The starting design is an 87-residue minibinder that lays two helices against a mostly helical face of Csm2, a CRISPR system Cms protein from Parabacteroides. All structures and outcomes here are computed predictions, judged at the binding interface, and none has been measured.

Target sequence: MYYDNNTKRKNFASSPQQSSGNRKKEEREAPDAFLSDNAFKQEWITVGADEGMITFADKAGKYMAPLHPNGDRECLSKAQIRNVFGEIKRIQLKGIDKPEGRSAFLLLKPKVAYAEGRNRTKGLTLFKKIFDKGWQYAGKSQATYNNFCALLEAILAYHKAYGGKD

Starting binder sequence: SSDDSESKEERAQRIFERMMSEFRAGERELLNEFEEDLNDDDDDDDDDDDDDKAEREADYEELKEILEESYKDYREELRNMVFAKLS

Structure prediction before any mutation:
């Protein structure tokens, strides 16, 4: 037996518990819906930051931060990705064009997948999806890698600004 | 402790093999961490149920697939870095 995927979700979502309106603004959309509404642009990695990147990082950081001061089981916590960010900075220092840096870069993607698999939250899943989109362009040069780091750091800066936990 | 009457090609192959071995060690460390999570038998966090274990085992297989792709990518890129210097 397998799980029914998405053909029935609309009807279930509109079942009697769905008295609309009272939580609409606070509802955290699915990570893929966020990315449909806020398009990632490869030029942030291949060329560099622009105002669109800052707007994107602001919205992504808000998405990943707790919706309420009392906590949020779907937010991103920095503990979930602490080792990933330490490695991101170490790669930046080692140099992505050196074998050690390249090795660490190529192992970053599995590390993010592992972190997301340990504790799936919508915040961490959005982070992983953004990471994956940028990672495919990040490895071309030290400059593209530095741009990738800048995007992720901007997201985390806004995450902290919106009350994300360390 | 050097034994070198190696050609440039032989030295490149040794460097390549050493770097590939180091990459494999990195993969093994990550897999070992995941295997410890699976096999921990919940000494500290044992609110797992059977569905959670099955989900973690599926995540482990996905991780292995990602690591195999990363290995193939690294091998190709490392060959280019190491052997392109011979031309």

At one end of the site, binder M19, L78 and M81 gather around target P99, and binder E77 forms a salt bridge with target R102. In the middle, binder F23 and Y74 cover target S103 and L106, while binder S70 hydrogen-bonds to the L106 backbone. Binder L30, L63, I66 and L67 surround target P110. At the far end, binder F34 and D37 meet target Y114, D37 also pairs with target R118, and binder E55 and D59 pair with target R120.

Each mutant is compared with the reference, the best design so far. Edits always name binder positions.

The first mutant is E77F, in helix 2. What it does, basically, is boost predicted binding by a large margin. The glutamate offers a salt bridge to target R102, whereas the phenylalanine lies against R102, P99 and the loop residues D97 and K98. Binder D73 takes over the salt bridge, and binder M81 loses touch with R102. Proline rings and the stems of lysine and arginine offer nonpolar surface, which probably explains why a broad ring suits this charged patch. E77F becomes the reference.

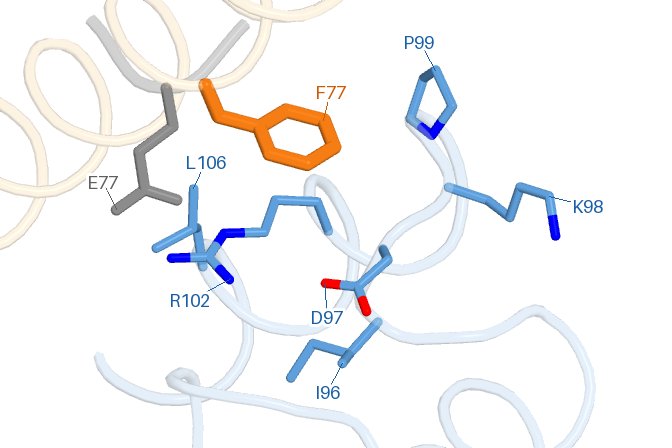
E77F near target D97, K98, P99 and R102, with the old side chain gray, the new one orange and target residues blue. Each close-up shows one of several predicted models, with close polar atoms joined by dashes; the discussion ignores those that don't recur across predictions.

Mutant F77W is predicted to be affinity-preserving. Tryptophan covers the same four target residues as phenylalanine, although the bridge from binder D73 to target R102 disappears. The patch apparently accepts a larger ring without rewarding it, and the reference keeps F77.

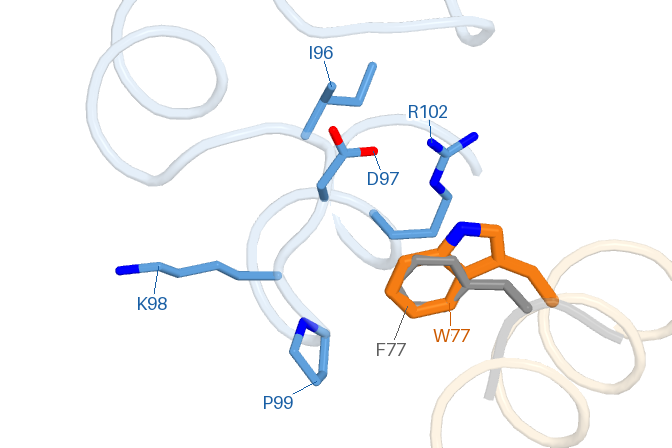
F77W beside target D97, K98, P99 and R102.

When introduced into helix 1, M19L has essentially no effect on predicted binding. Leucine rests on target P99 as methionine does. Nearby, binder Y74 gains a hydrogen bond to the P99 backbone, while binder F77 slips off that proline. These shifts bring no net benefit, so M19 stays.

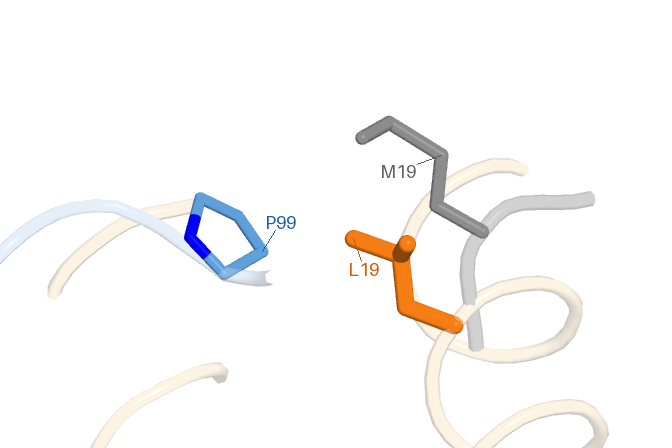
M19L next to target P99.

What M19R, F34Y and E55D do together is leave predicted binding about as it was. The arginine keeps the contact with target P99 and adds a salt bridge to target E100, and the tyrosine stays on target Y114. The shorter aspartate at 55 no longer holds target R120. One bridge may offset the other, or both may matter little. None of the edits is kept.

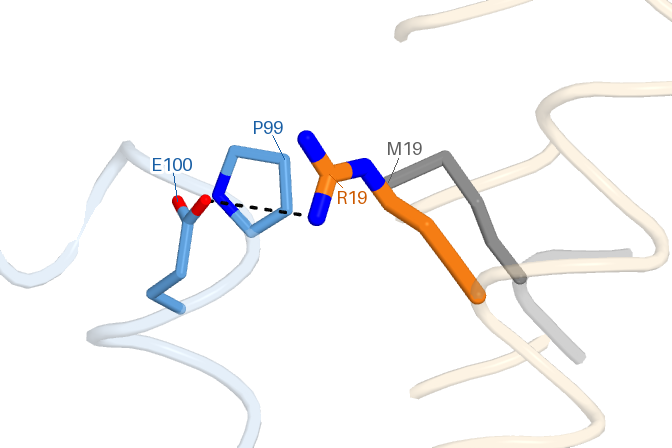
M19R with target P99 and E100.

Mutant F34Y, on its own, comes out as affinity-preserving in the model. Either ring sits against target Y114 from helix 1, and the added hydroxyl finds no new partner on the target. The reference is unchanged.

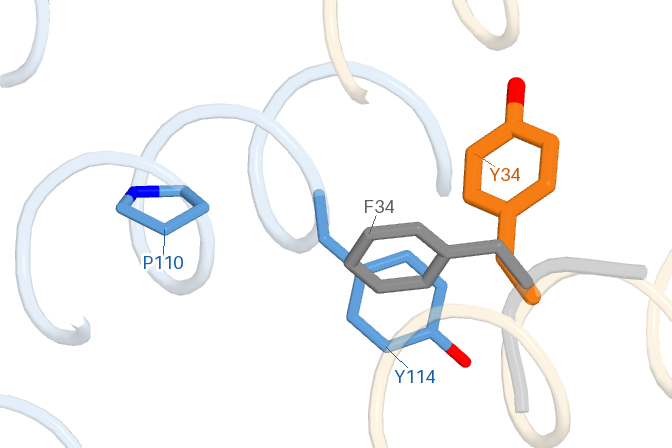
F34Y near target P110 and Y114.

Introduced together, D37E, E55Q and F77L severely impair predicted binding. The complex cannot be placed reliably, so the new contacts are unknown. In the reference, D37 holds target Y114 and R118, E55 pairs with target R120, and F77 covers the patch around target P99. Losing the ring is a plausible cause, but both ends of the interface change at once. The set is dropped.

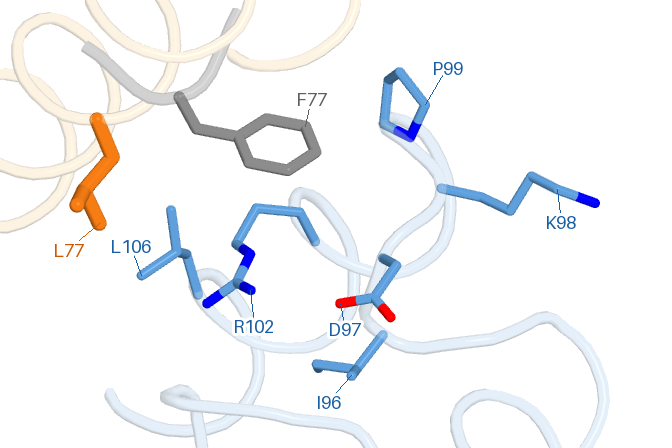
F77L near target D97, K98, P99 and R102.

What E27D does is sharply reduce predicted binding. This helix 1 residue only grazes target L107, as glutamate or as aspartate. The bridge from binder D73 to target R102 is lost, but F77W loses it too without harm, so the contacts do not explain the drop. Aspartate is less favorable in helices than glutamate, which might contribute. E27 stays.

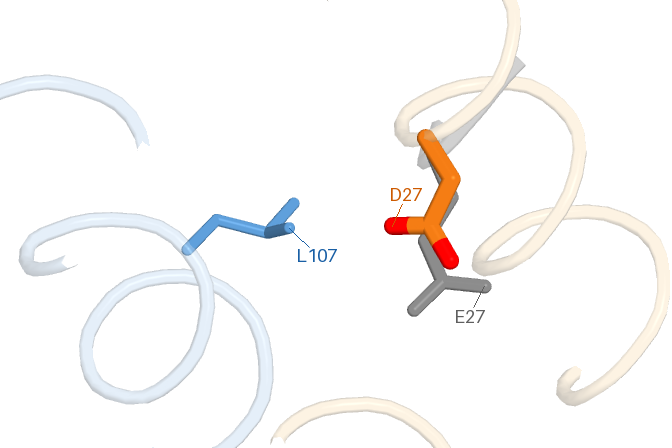
E27D beside target L107.

Mutant D73E, in helix 2, is expected to preserve affinity. The longer acid still touches target L106 but gives up the salt bridge to target R102. That bridge again looks dispensable, as solvent-exposed charge pairs often are. With nothing gained, the reference keeps D73.

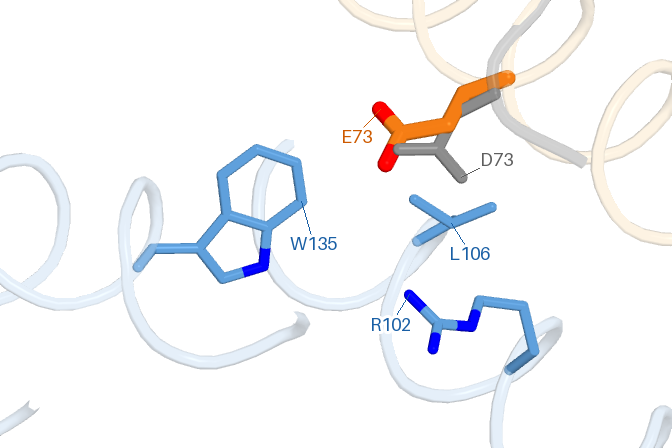
D73E among target R102, L106 and W135.

When F23V, L30I and F77V enter the binder together, modelled binding is greatly weakened, and no trustworthy arrangement of the complex emerges. The original residues cover much of the site: F23 on target S103, L106 and L107, L30 on target P110 and K111, and F77 around target P99. The edits remove two rings and put three β-branched side chains into helices. Lost packing and poorer helix formation are both possible causes, and the set is discarded.

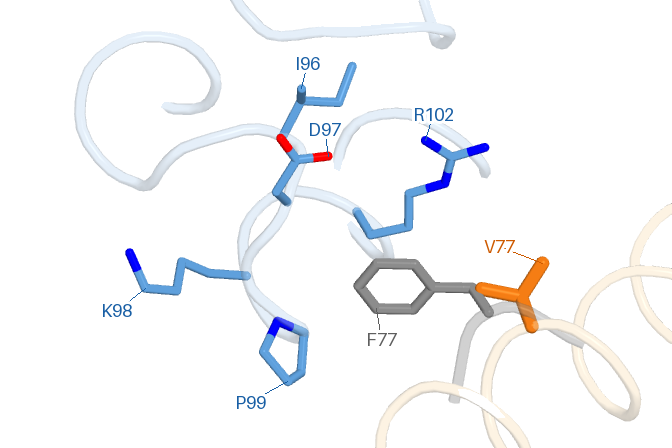
F77V laid onto the earlier design's pose, with target D97, K98, P99 and R102.

What F77H does, basically, is cut predicted binding steeply. Histidine keeps the contact with target R102 but lets go of D97, K98 and P99. Since phenylalanine and tryptophan both cover all four, aromatic character alone seems insufficient, and the ring probably needs to be large and mostly nonpolar. F77 stays.

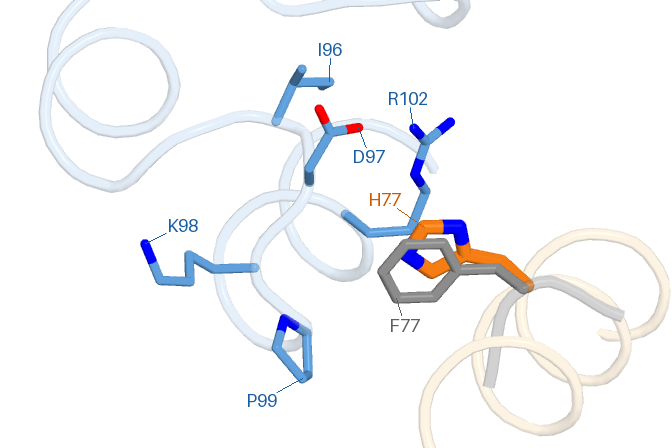
F77H facing target D97, K98, P99 and R102.

Mutant F34M is computed to be affinity-preserving. Methionine leans on target Y114 just as phenylalanine does. Together with F34Y, this suggests that position 34 is content with a sizeable packing side chain, with or without a ring. The edit is not adopted.

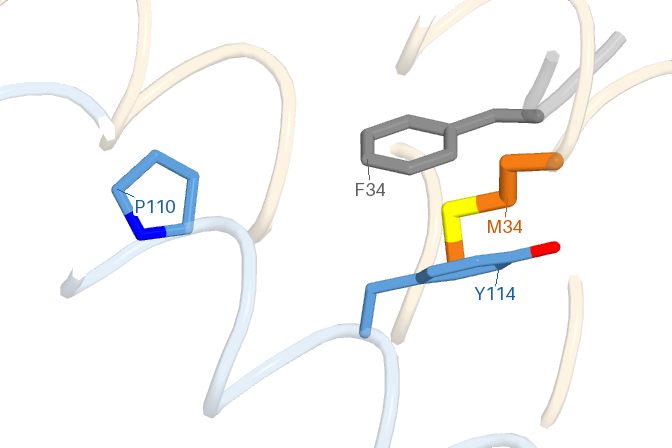
F34M near target P110 and Y114.

Introduced as a set, D41R, E55Q and I66L improve predicted binding. In helix 1, D41 has no lasting target contact, while the arginine just brushes target R118. Glutamine at 55 still lies against target R120 but forms no salt bridge. Leucine at 66 touches target K109 and P110, as isoleucine does, and the bridge from binder D73 to target R102 is lost.

The contacts give no clear reason for the gain. Leucine's preference for helices might help, as might less crowding of negative charge in a very acidic binder, but no edit is tested alone. All three join E77F in the new reference.

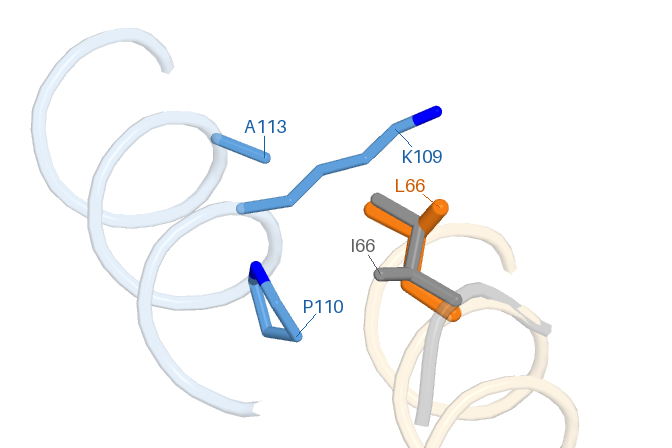
I66L beside target K109, P110 and A113.

What M19L, S21A and L63F do together is leave modelled binding roughly level. Position 19 stays on target P99, binder Y74 again bonds to that proline's backbone, and position 21 makes no steady target contact either way. The ring at 63 reaches target Y114 as well as P110, while binder L30 trades those two for target L107. The packing looks redistributed more than extended, and the reference stands.

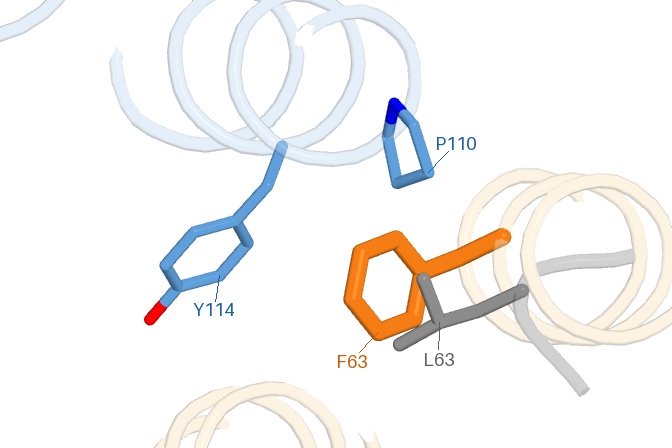
L63F with target P110 and Y114.

The mutant combining F34Y, D37K and F77I is predicted to be strongly affinity-lowering. Tyrosine at 34, harmless earlier, touches target Y114 and G117. Lysine at 37 loses the hydrogen bond to Y114 and the salt bridge to target R118, and now sets a positive charge against that arginine. Isoleucine at 77 retains only target R102, though binder M81 picks up target K98. Either the charge reversal or the missing ring could account for the loss, and nothing is carried forward.

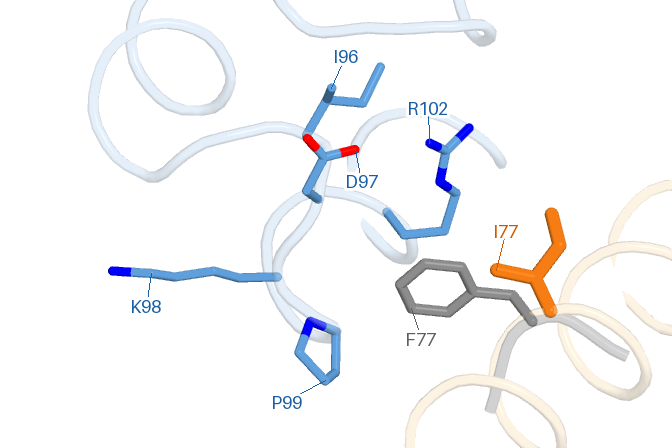
F77I near target D97, K98, P99 and R102.

When introduced alone, L63F has no appreciable effect on predicted binding. The helix 2 ring again adds target Y114 to its contact with P110, and binder D37 also settles against Y114. Binder L30 again leaves both for target L107, so this edit suffices to cause the shift. Positions 30 and 63 seem to compete for one surface, and L63 stays.

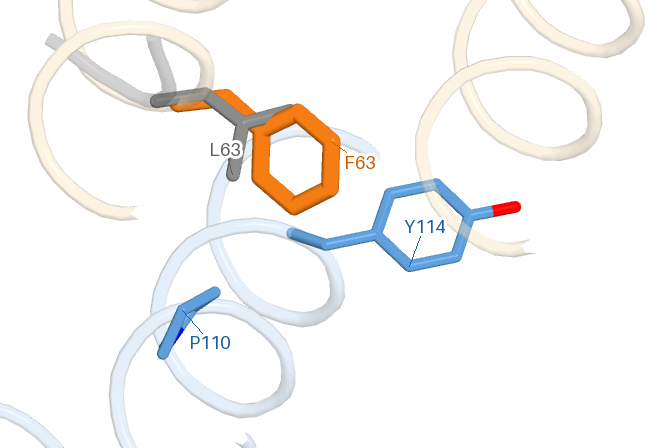
L63F, as a single edit, beside target P110 and Y114.

What F34Y, E65Q and F77W do together is keep expected binding about the same. Tyrosine remains on target Y114, tryptophan covers target D97, K98, P99 and R102, and position 65 has no stable target contact before or after. Binder D37 gains packing against Y114, while binder F23 loses target L106. The two ring swaps are tolerated together, as they are separately, and the reference is retained.

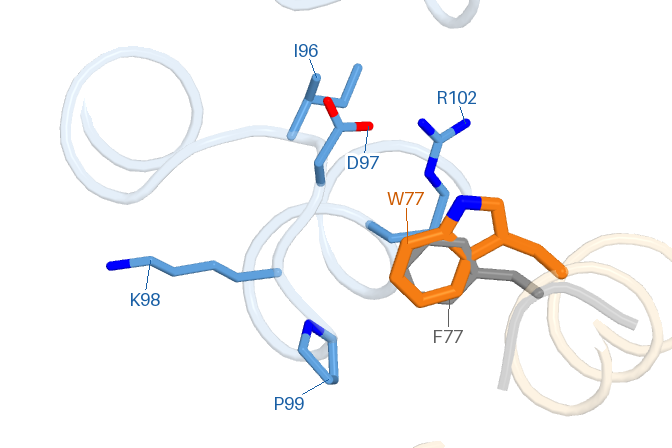
F77W with target D97, K98, P99 and R102.

Mutant S70W is computed to lower affinity drastically, and the model finds no dependable placement for it. In the reference, this helix 2 serine sits against target L106 and hydrogen-bonds to its backbone. Tryptophan removes the hydroxyl and probably cannot fit where the helices approach so closely. S70 stays.

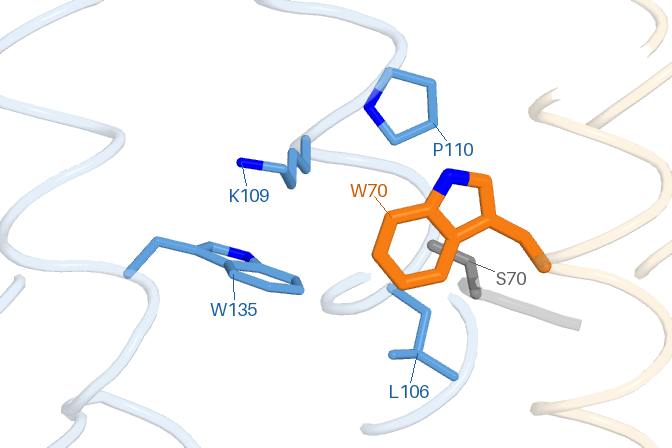
S70W among target L106, K109, P110 and W135.

Introduced together, L30M, F34L and Y74A badly impair predicted binding, leaving the bound arrangement uncertain. In the reference, L30 touches target P110, K111 and Y114, F34 touches Y114, and Y74 spans target R102, S103 and L106. Y74A removes the most side chain and is the natural suspect, but it is not tested separately. The set is not kept.

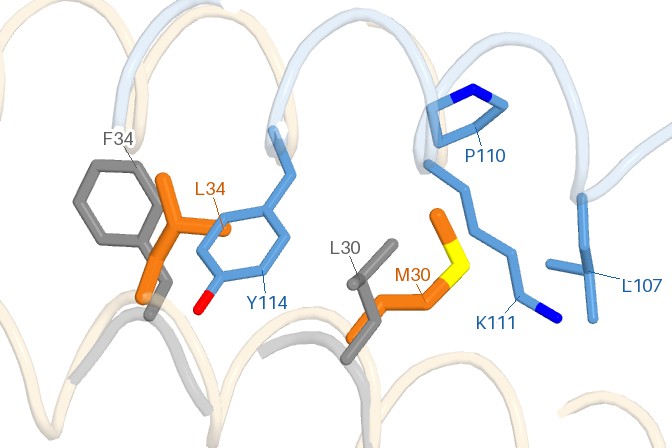
L30M and F34L laid onto the earlier design's pose, with target L107, P110, K111 and Y114.

The best design overall carries D41R, E55Q, I66L and E77F. It is predicted to bind far better than the start, with a confidently modelled interface.

Final binder sequence: SSDDSESKEERAQRIFERMMSEFRAGERELLNEFEEDLNDRDDDDDDDDDDDKAQREADYEELKELLEESYKDYREFLRNMVFAKLS

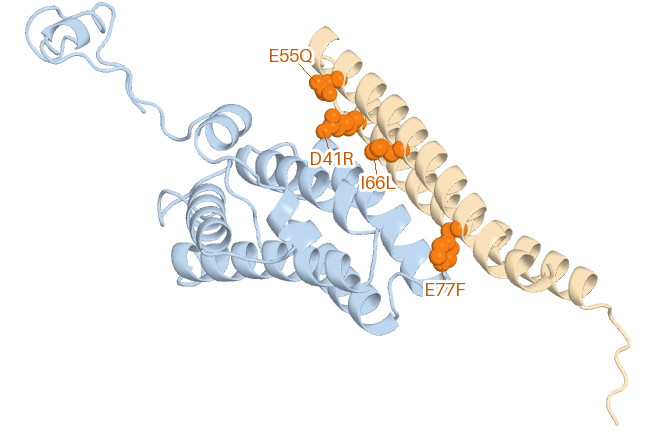
The whole final complex, with the target pale blue, the binder pale orange and side chains that differ from the start as orange spheres.

For this target, the predictions most clearly favor a large, mostly nonpolar ring at binder position 77, phenylalanine or tryptophan, spread over target D97, K98, P99 and R102. Glutamate and histidine fare much worse, as does every combination with leucine, isoleucine or valine there. Along the middle, they favor keeping a small serine at 70 against target L106, with F23 and Y74 nearby, and aliphatic residues at 30, 66 and 67 around target P110. The case for F23, L30 and Y74 rests on contacts and combined edits, and the case for L67 on contacts alone.

At the far end, the favored design keeps D37 facing target Y114 and R118 and D59 facing R120, and takes R41, Q55 and L66 as a group. Binder positions 19, 34 and 63 accept several sizeable side chains, and the salt bridges from 55 and 73 appear optional. The changes to avoid are losing the large ring at 77, putting tryptophan at 70, shortening E27 to aspartate and, less certainly, placing a positive charge at 37 or stripping the rings from 23 and 74.